Client: The target is the ribosomal protein S18 acetylase RimI from Comamonadaceae: MTNMPIAIRPARAADAHALAALSIQVWLTTYTEGVSDLFARYVLSEFTPEKFLALLEASDVSLRVAEVDERLAGYALVRSGVPQPLVPESDSELCTLYVQEPFTRCGVGSALLRAARASYDGLWLLVNVQNLRACRFYEKHGFVIRGSTDFVLGEGRHRNHVLATPLRD

My starting design is an 80-residue minibinder: SKEKEEEAERIFDILFGSDNVLEIFAGYPENPEELADFYLKKILKITGIEENKEIVEKLEKKLEKFKEKLRKYIEELKKQ

Co-folded model of the target and the binder:
């Protein structure tokens, strides 16, 4: 257990390769069962250094990294202008909040989420209904279930909760 | 297939192919080399090439080179 400070900063071009590597690590750890080669193709379409460099240039993207002892520990990606019918008050999607596994008990996810919430007036996100740990994490941080939707990958169908920050007043 | 081998090598190169990732593995509190082994096994499984001895041996050799760099990096951190 460590109480080392967590620093949140914007991502830089020099981070791109490490962000891709971290994303693949999280993905490979999350899917412990045998997965189809469609998952490998998906990983290569989403988690490359080139993809992260492109995200850094996008005007509708906020990409922040968390550092612990100057080492990359996680990141959060928010995209603006993404309407969600179940959350009419916000078009800001928290697309990704990934934490390297050794840092999952150090408060890194909470620090990233707090920084994103401070920068956006309302957020929405999708989380697989079977991912109970993530669901509890977002509920602990005040997110409310607004409904559900399906994510299709190949012939697989995955049910997601649509979570959002609470309505104001 | 040749496409699947290329996918495995590309994923491998992203995970292990830059000195920037040494810090990620060094941040793991216990047995970062076992973590590297775990990820190689997952790469082989998701690409479906774990029975292809030639490519598995190639990637295992590349992983051993990464582990040597990682050991040196960790030892240098301990001296600081």

Where does it sit?

Consultant: Its first helix lies along target H17, A21, I24 and L44, its second reaches R71 and Q100, and its third covers L28 and A40. Every structure and binding verdict here comes from computation, not experiment.

Client: Characterise the binding outcome of G27N.

Consultant: Improved binding is predicted. This glycine in the second helix only grazes the target. Asparagine hydrogen-bonds to target R71, Q100 and the L72 backbone, and rests against F103. Its amide both donates and accepts hydrogen bonds, which probably suits this polar patch. The mutant becomes the parent, the design we build on and compare against.

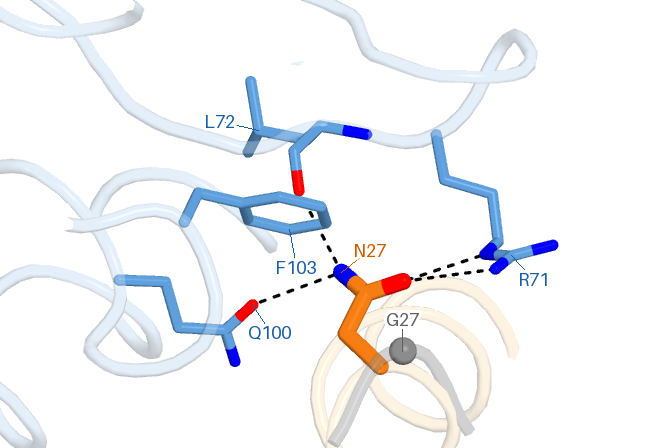
G27N beside target R71, L72, Q100 and F103, with the old side chain gray, the new orange and target residues blue. These views use one predicted model apiece and draw its polar contacts as dashes; the text goes by what most predictions agree on, which may be fewer bonds.

Client: Is I14S with F38L and K42V harmful or helpful?

Consultant: Very harmful, the predictions say. In the first helix, I14 covers target A20, I24, T48 and P49. Serine keeps only P49 of these, adding a hydrogen bond to E50. In the third helix, position 38 moves from target T29 to L28, and 42 from L28 to L44. The binder shifts; lost hydrophobic packing is a plausible cause, though no substitution is isolated.

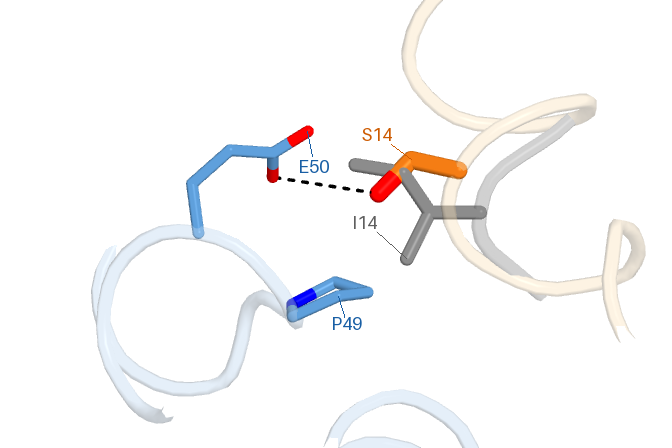
I14S, with the parent overlaid, near target P49 and E50.

Client: Is N20V an upgrade?

Consultant: No, more of a predicted sidegrade. In the second helix, valine trades a hydrogen bond to the target A14 backbone for packing against H17 and A18. Binder E23 and N27 also lose their bonds to target L72. Gains and losses seem to cancel, so the parent stays.

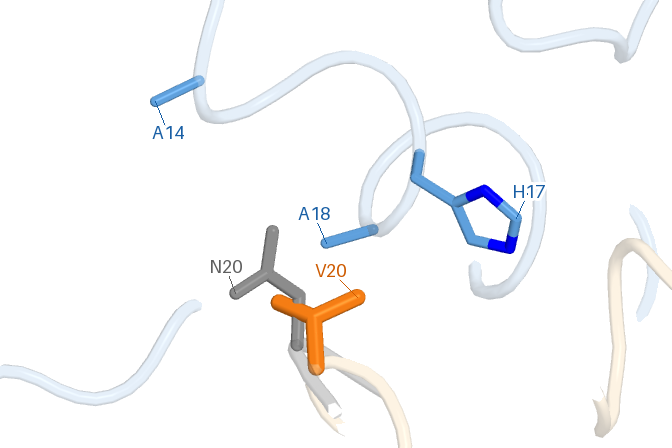
N20V with target A14, H17 and A18.

Client: Characterise the binding outcome of E23D.

Consultant: Essentially unchanged binding is expected. The shorter acid still meets target R71 from the second helix but loses the hydrogen bond to the L72 backbone, which therefore looks dispensable.

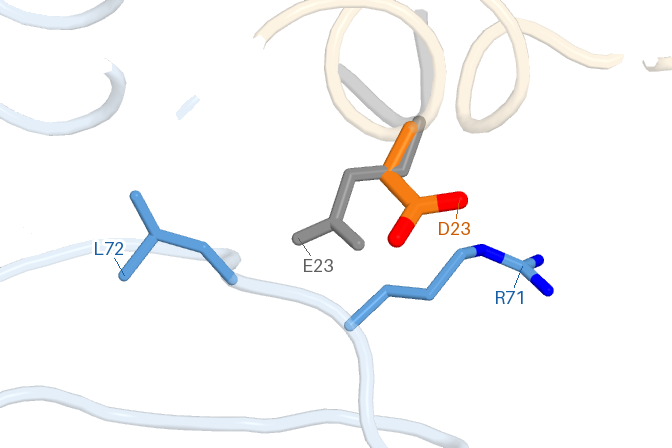
E23D alongside target R71 and L72.

Client: Is E7N with Y39F and I46V harmful or helpful?

Consultant: Neither, as modelled. Position 7, in the first helix, still touches target L44. In the third, phenylalanine gives up tyrosine's hydrogen bond to the target Q25 backbone but keeps its packing on Q25, L28 and T29. The smaller valine retains target L28 while losing F39 and A40. Together, these trims appear tolerable.

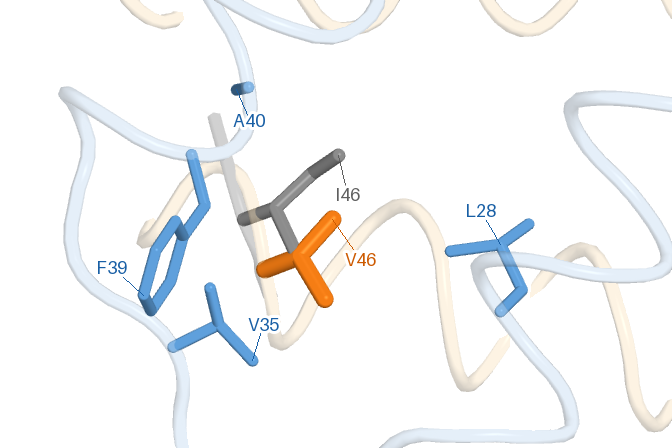
I46V among target L28, V35, F39 and A40.

Client: Is E3W with I14W and Y28K an upgrade?

Consultant: No, a large predicted downgrade. Near the binder's start, W3 gains packing on target R41, while loop residue K28 swaps contact with Q100 for a salt bridge to E101. But W14 loses target A20, I24 and the backbone bond to H17, and binder E7 and R10 leave target L44. Tryptophan may be too bulky at 14, though the other substitutions could contribute.

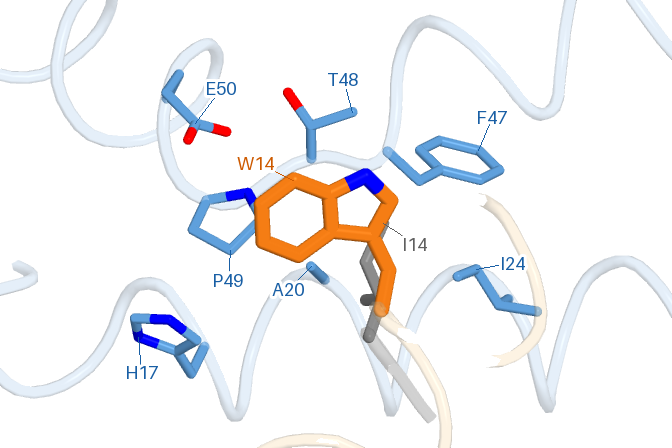
I14W near target H17, A20, I24, T48 and P49.

Client: Characterise the binding outcome of G17Y.

Consultant: Binding is computed to stay about level. This first-helix glycine hardly reaches target H17, and tyrosine finds no lasting partner, so the ring seems to add little.

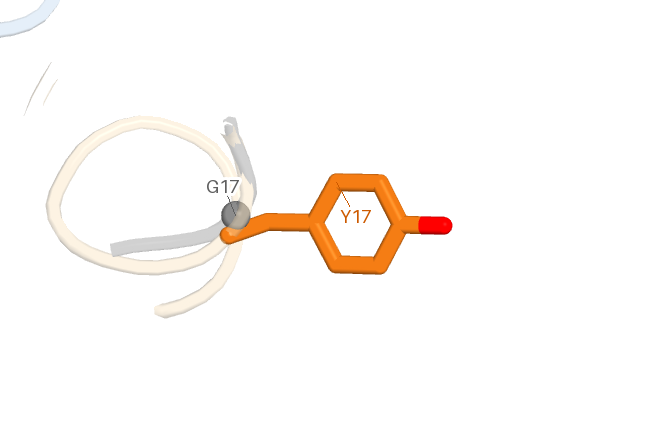
G17Y, with no target residue near enough to draw.

Client: Is I24L with Y28T and Y73D harmful or helpful?

Consultant: Neither, by prediction. In the second helix, leucine keeps target L22 and the backbone bond to Q100, exchanging A18 for A21, Q25 and L72. Threonine at 28 surrenders most of tyrosine's packing along target Q100 to P102, perhaps offsetting that. Position 73, in the fourth helix, goes from grazing target R71 to no stable contact.

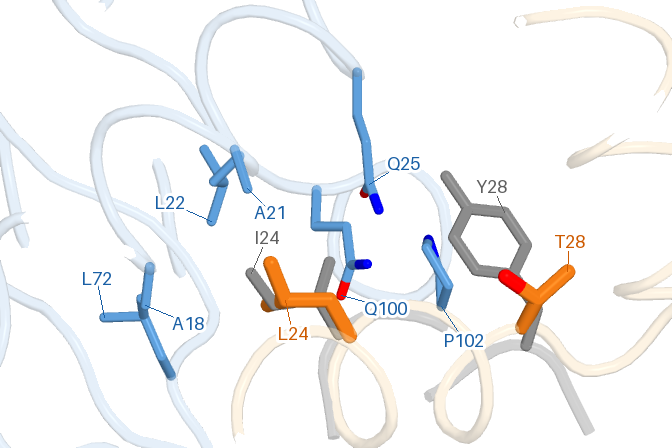
I24L and Y28T with target A21, L22, Q25, Q100 and P102.

Client: Is L15Y with S18L and K42N an upgrade?

Consultant: No, a severe downgrade in the predictions. In the parent, first-helix L15 lies against target A21 and I24, loop residue S18 against H17, and K42 against L28. The mutant cannot be placed reliably, so there are no new contacts to explain the loss.

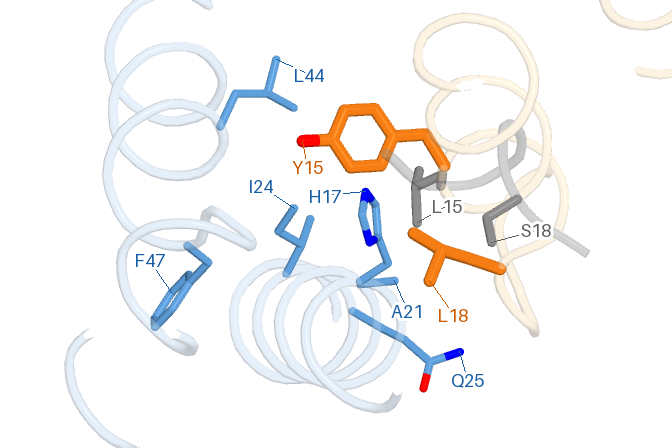
L15Y and S18L near target H17, A21, I24 and Q25.

Client: Characterise the binding outcome of L15Y with G17N and K45I.

Consultant: Greatly impaired binding is predicted. The binder sits differently, with Y15 leaving target A21 for L28 while keeping I24. N17 finds no partner, and third-helix I45 loses lysine's contact with target V35. Both mutants carrying Y15 fare badly, suggesting a poor fit for the ring without proving it.

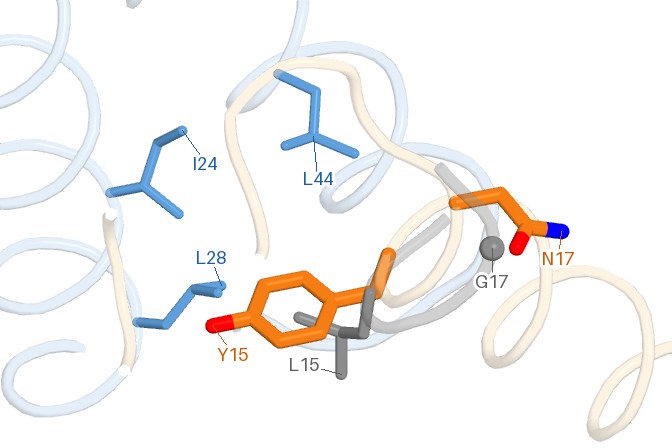
L15Y and G17N, with the parent overlaid, near target I24, L28 and L44.

Client: Is L15F with V21T and Y39S harmful or helpful?

Consultant: Harmful, according to the modelling. F15 keeps target A21 and I24 and adds Q25 and L28, while second-helix T21 still meets target A21. However, S39 loses tyrosine's hydrogen bond and nearly all its packing, and binder E7 and R10 leave target L44. Either the added ring or the removed one could be responsible.

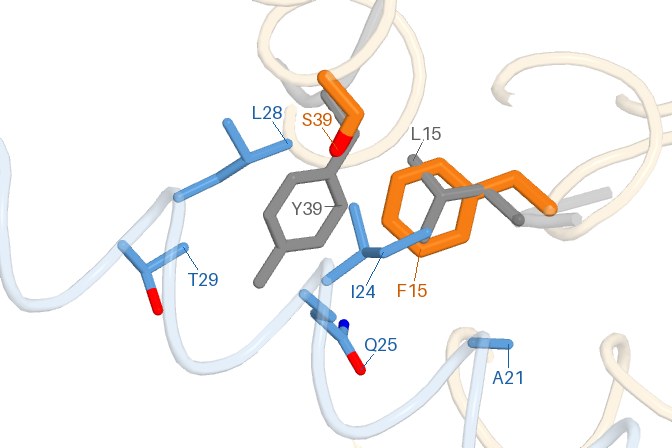
L15F and Y39S facing target A21, I24, Q25, L28 and T29.

Client: Is L15I an upgrade?

Consultant: No, a steep predicted downgrade. Leucine's packing on target A21 and I24 gives way to no dependable binding arrangement. Isoleucine is equally large and hydrophobic but branches nearer the backbone, so I infer that shape matters here. The aromatic mutants fit that reading too.

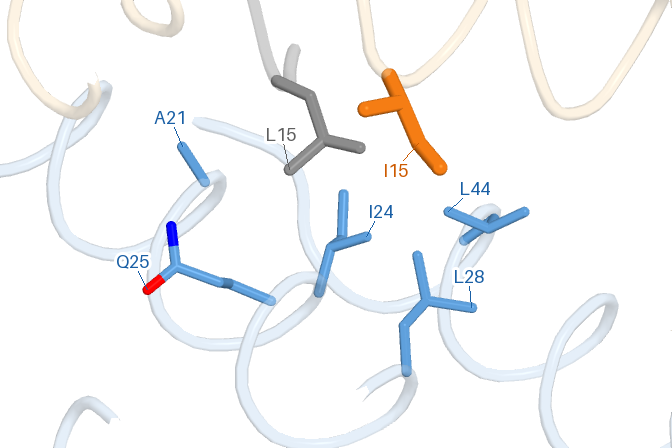
L15I near target A21, I24, Q25, L28 and L44.

Client: Characterise the binding outcome of N20I.

Consultant: Little change is expected. Like valine, isoleucine replaces the bond to target A14 with packing on H17 and A18, and both binder hydrogen bonds to target L72 go. Position 20 seems to accept polar or hydrophobic contact about equally.

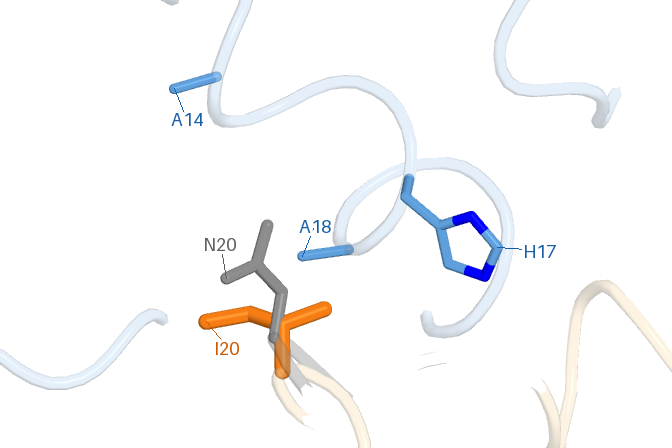
N20I beside target A14, H17 and A18.

Client: Is D13S with I14Q and E23F harmful or helpful?

Consultant: Strongly harmful, as computed. In the first helix, positions 13 and 14 both lose backbone bonds to target H17, and Q14 keeps I24 and T48 but drops A20 and P49. F23 exchanges its hydrogen bond for packing on target A18 and L72. Every I14 replacement so far accompanies a large loss, hinting that isoleucine fits this patch, though none comes alone.

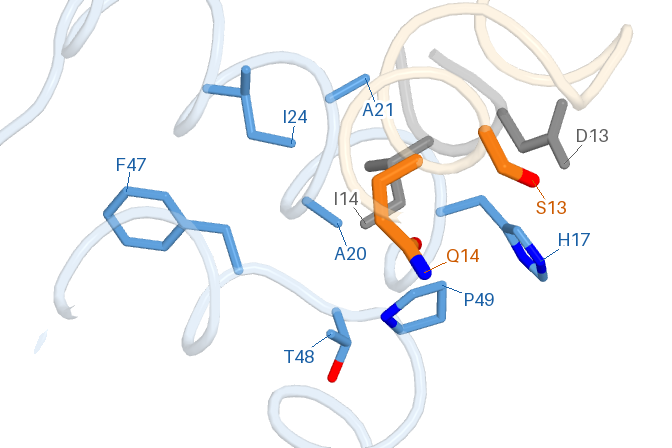
I14Q and D13S with target H17, A20, I24, T48 and P49.

Client: Is K4R with L35K and Y39F an upgrade?

Consultant: Yes, a predicted upgrade. In the third helix, L35 has no lasting contact, whereas lysine forms a salt bridge with target E101. F39 keeps target Q25 and L28 but loses T29 and its hydrogen bond, while binder Y28 gains one to Q25. Binder N27 loses its bond to target R71. First-helix K4 only skims target D37; arginine rests against R41 despite their like charges. The salt bridge is a plausible explanation, but all three change together. This becomes the parent.

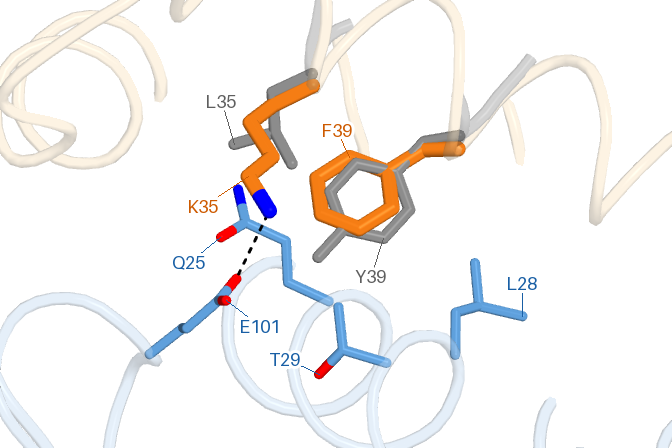
Y39F and L35K with target Q25, L28, T29 and E101.

Client: Characterise the binding outcome of V21A with F25I and I46Y.

Consultant: Roughly unchanged binding is predicted. The smaller second-helix side chains almost let go of target A21 and Q25. Y46 loses target L44 but keeps A40, reaches W27, L28 and D37, and hydrogen-bonds to the Y31 backbone. Those gains may balance the losses. The parent stays.

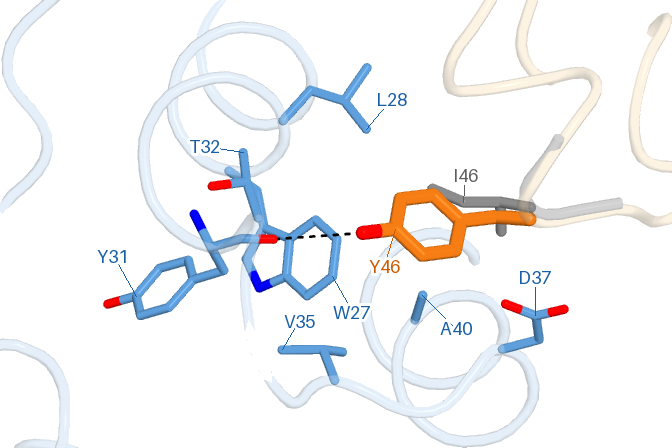
I46Y among target W27, L28, Y31, D37 and A40.

Client: Is N27K harmful or helpful?

Consultant: Very harmful, in the model. Asparagine's hydrogen bonds to target L72 and Q100 vanish, along with its packing on R71 and F103. The binder shifts, leaving lysine against target H17. A long, positive side chain probably cannot replace the compact amide, especially beside R71.

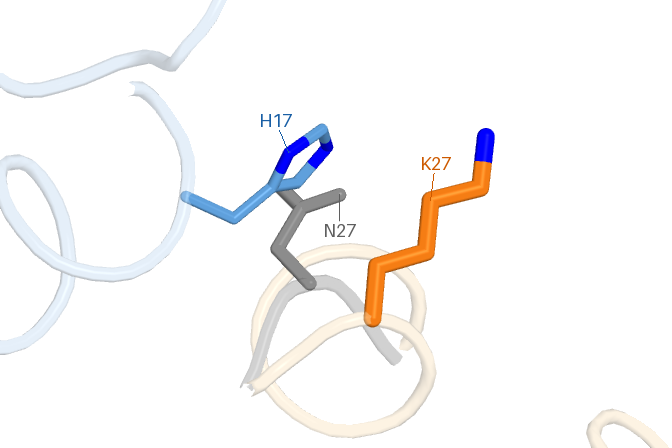
N27K, with the parent overlaid, next to target H17.

Client: Which design comes out best?

Consultant: The one carrying G27N, K4R, L35K and Y39F. Its predicted binding is far better than the starting design's, with a confidently modelled interface: SKEREEEAERIFDILFGSDNVLEIFANYPENPEEKADFFLKKILKITGIEENKEIVEKLEKKLEKFKEKLRKYIEELKKQ

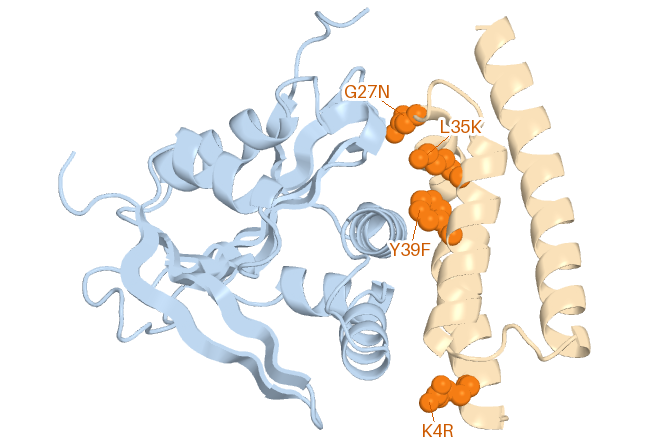
The final complex, with the target pale blue, the binder pale orange and side chains differing from the start as orange spheres.

Client: What does this target want from a binder?

Consultant: The predictions favor a closely fitted hydrophobic center: leucine at binder 15 against target I24 and, less certainly, isoleucine at 14 across A20, I24, T48 and P49. Beside it, they favor asparagine at 27, hydrogen-bonding to target Q100 and the L72 backbone. An aromatic ring at 39 over target Q25 and L28 and lysine at 35 facing E101 also look useful, on evidence from combined substitutions. Binder positions 17, 20 and 23 tolerate some variation, with no predicted gain. Avoid isoleucine at 15 and lysine at 27, and be wary of aromatics at 15, replacing I14, or shrinking 39 to serine.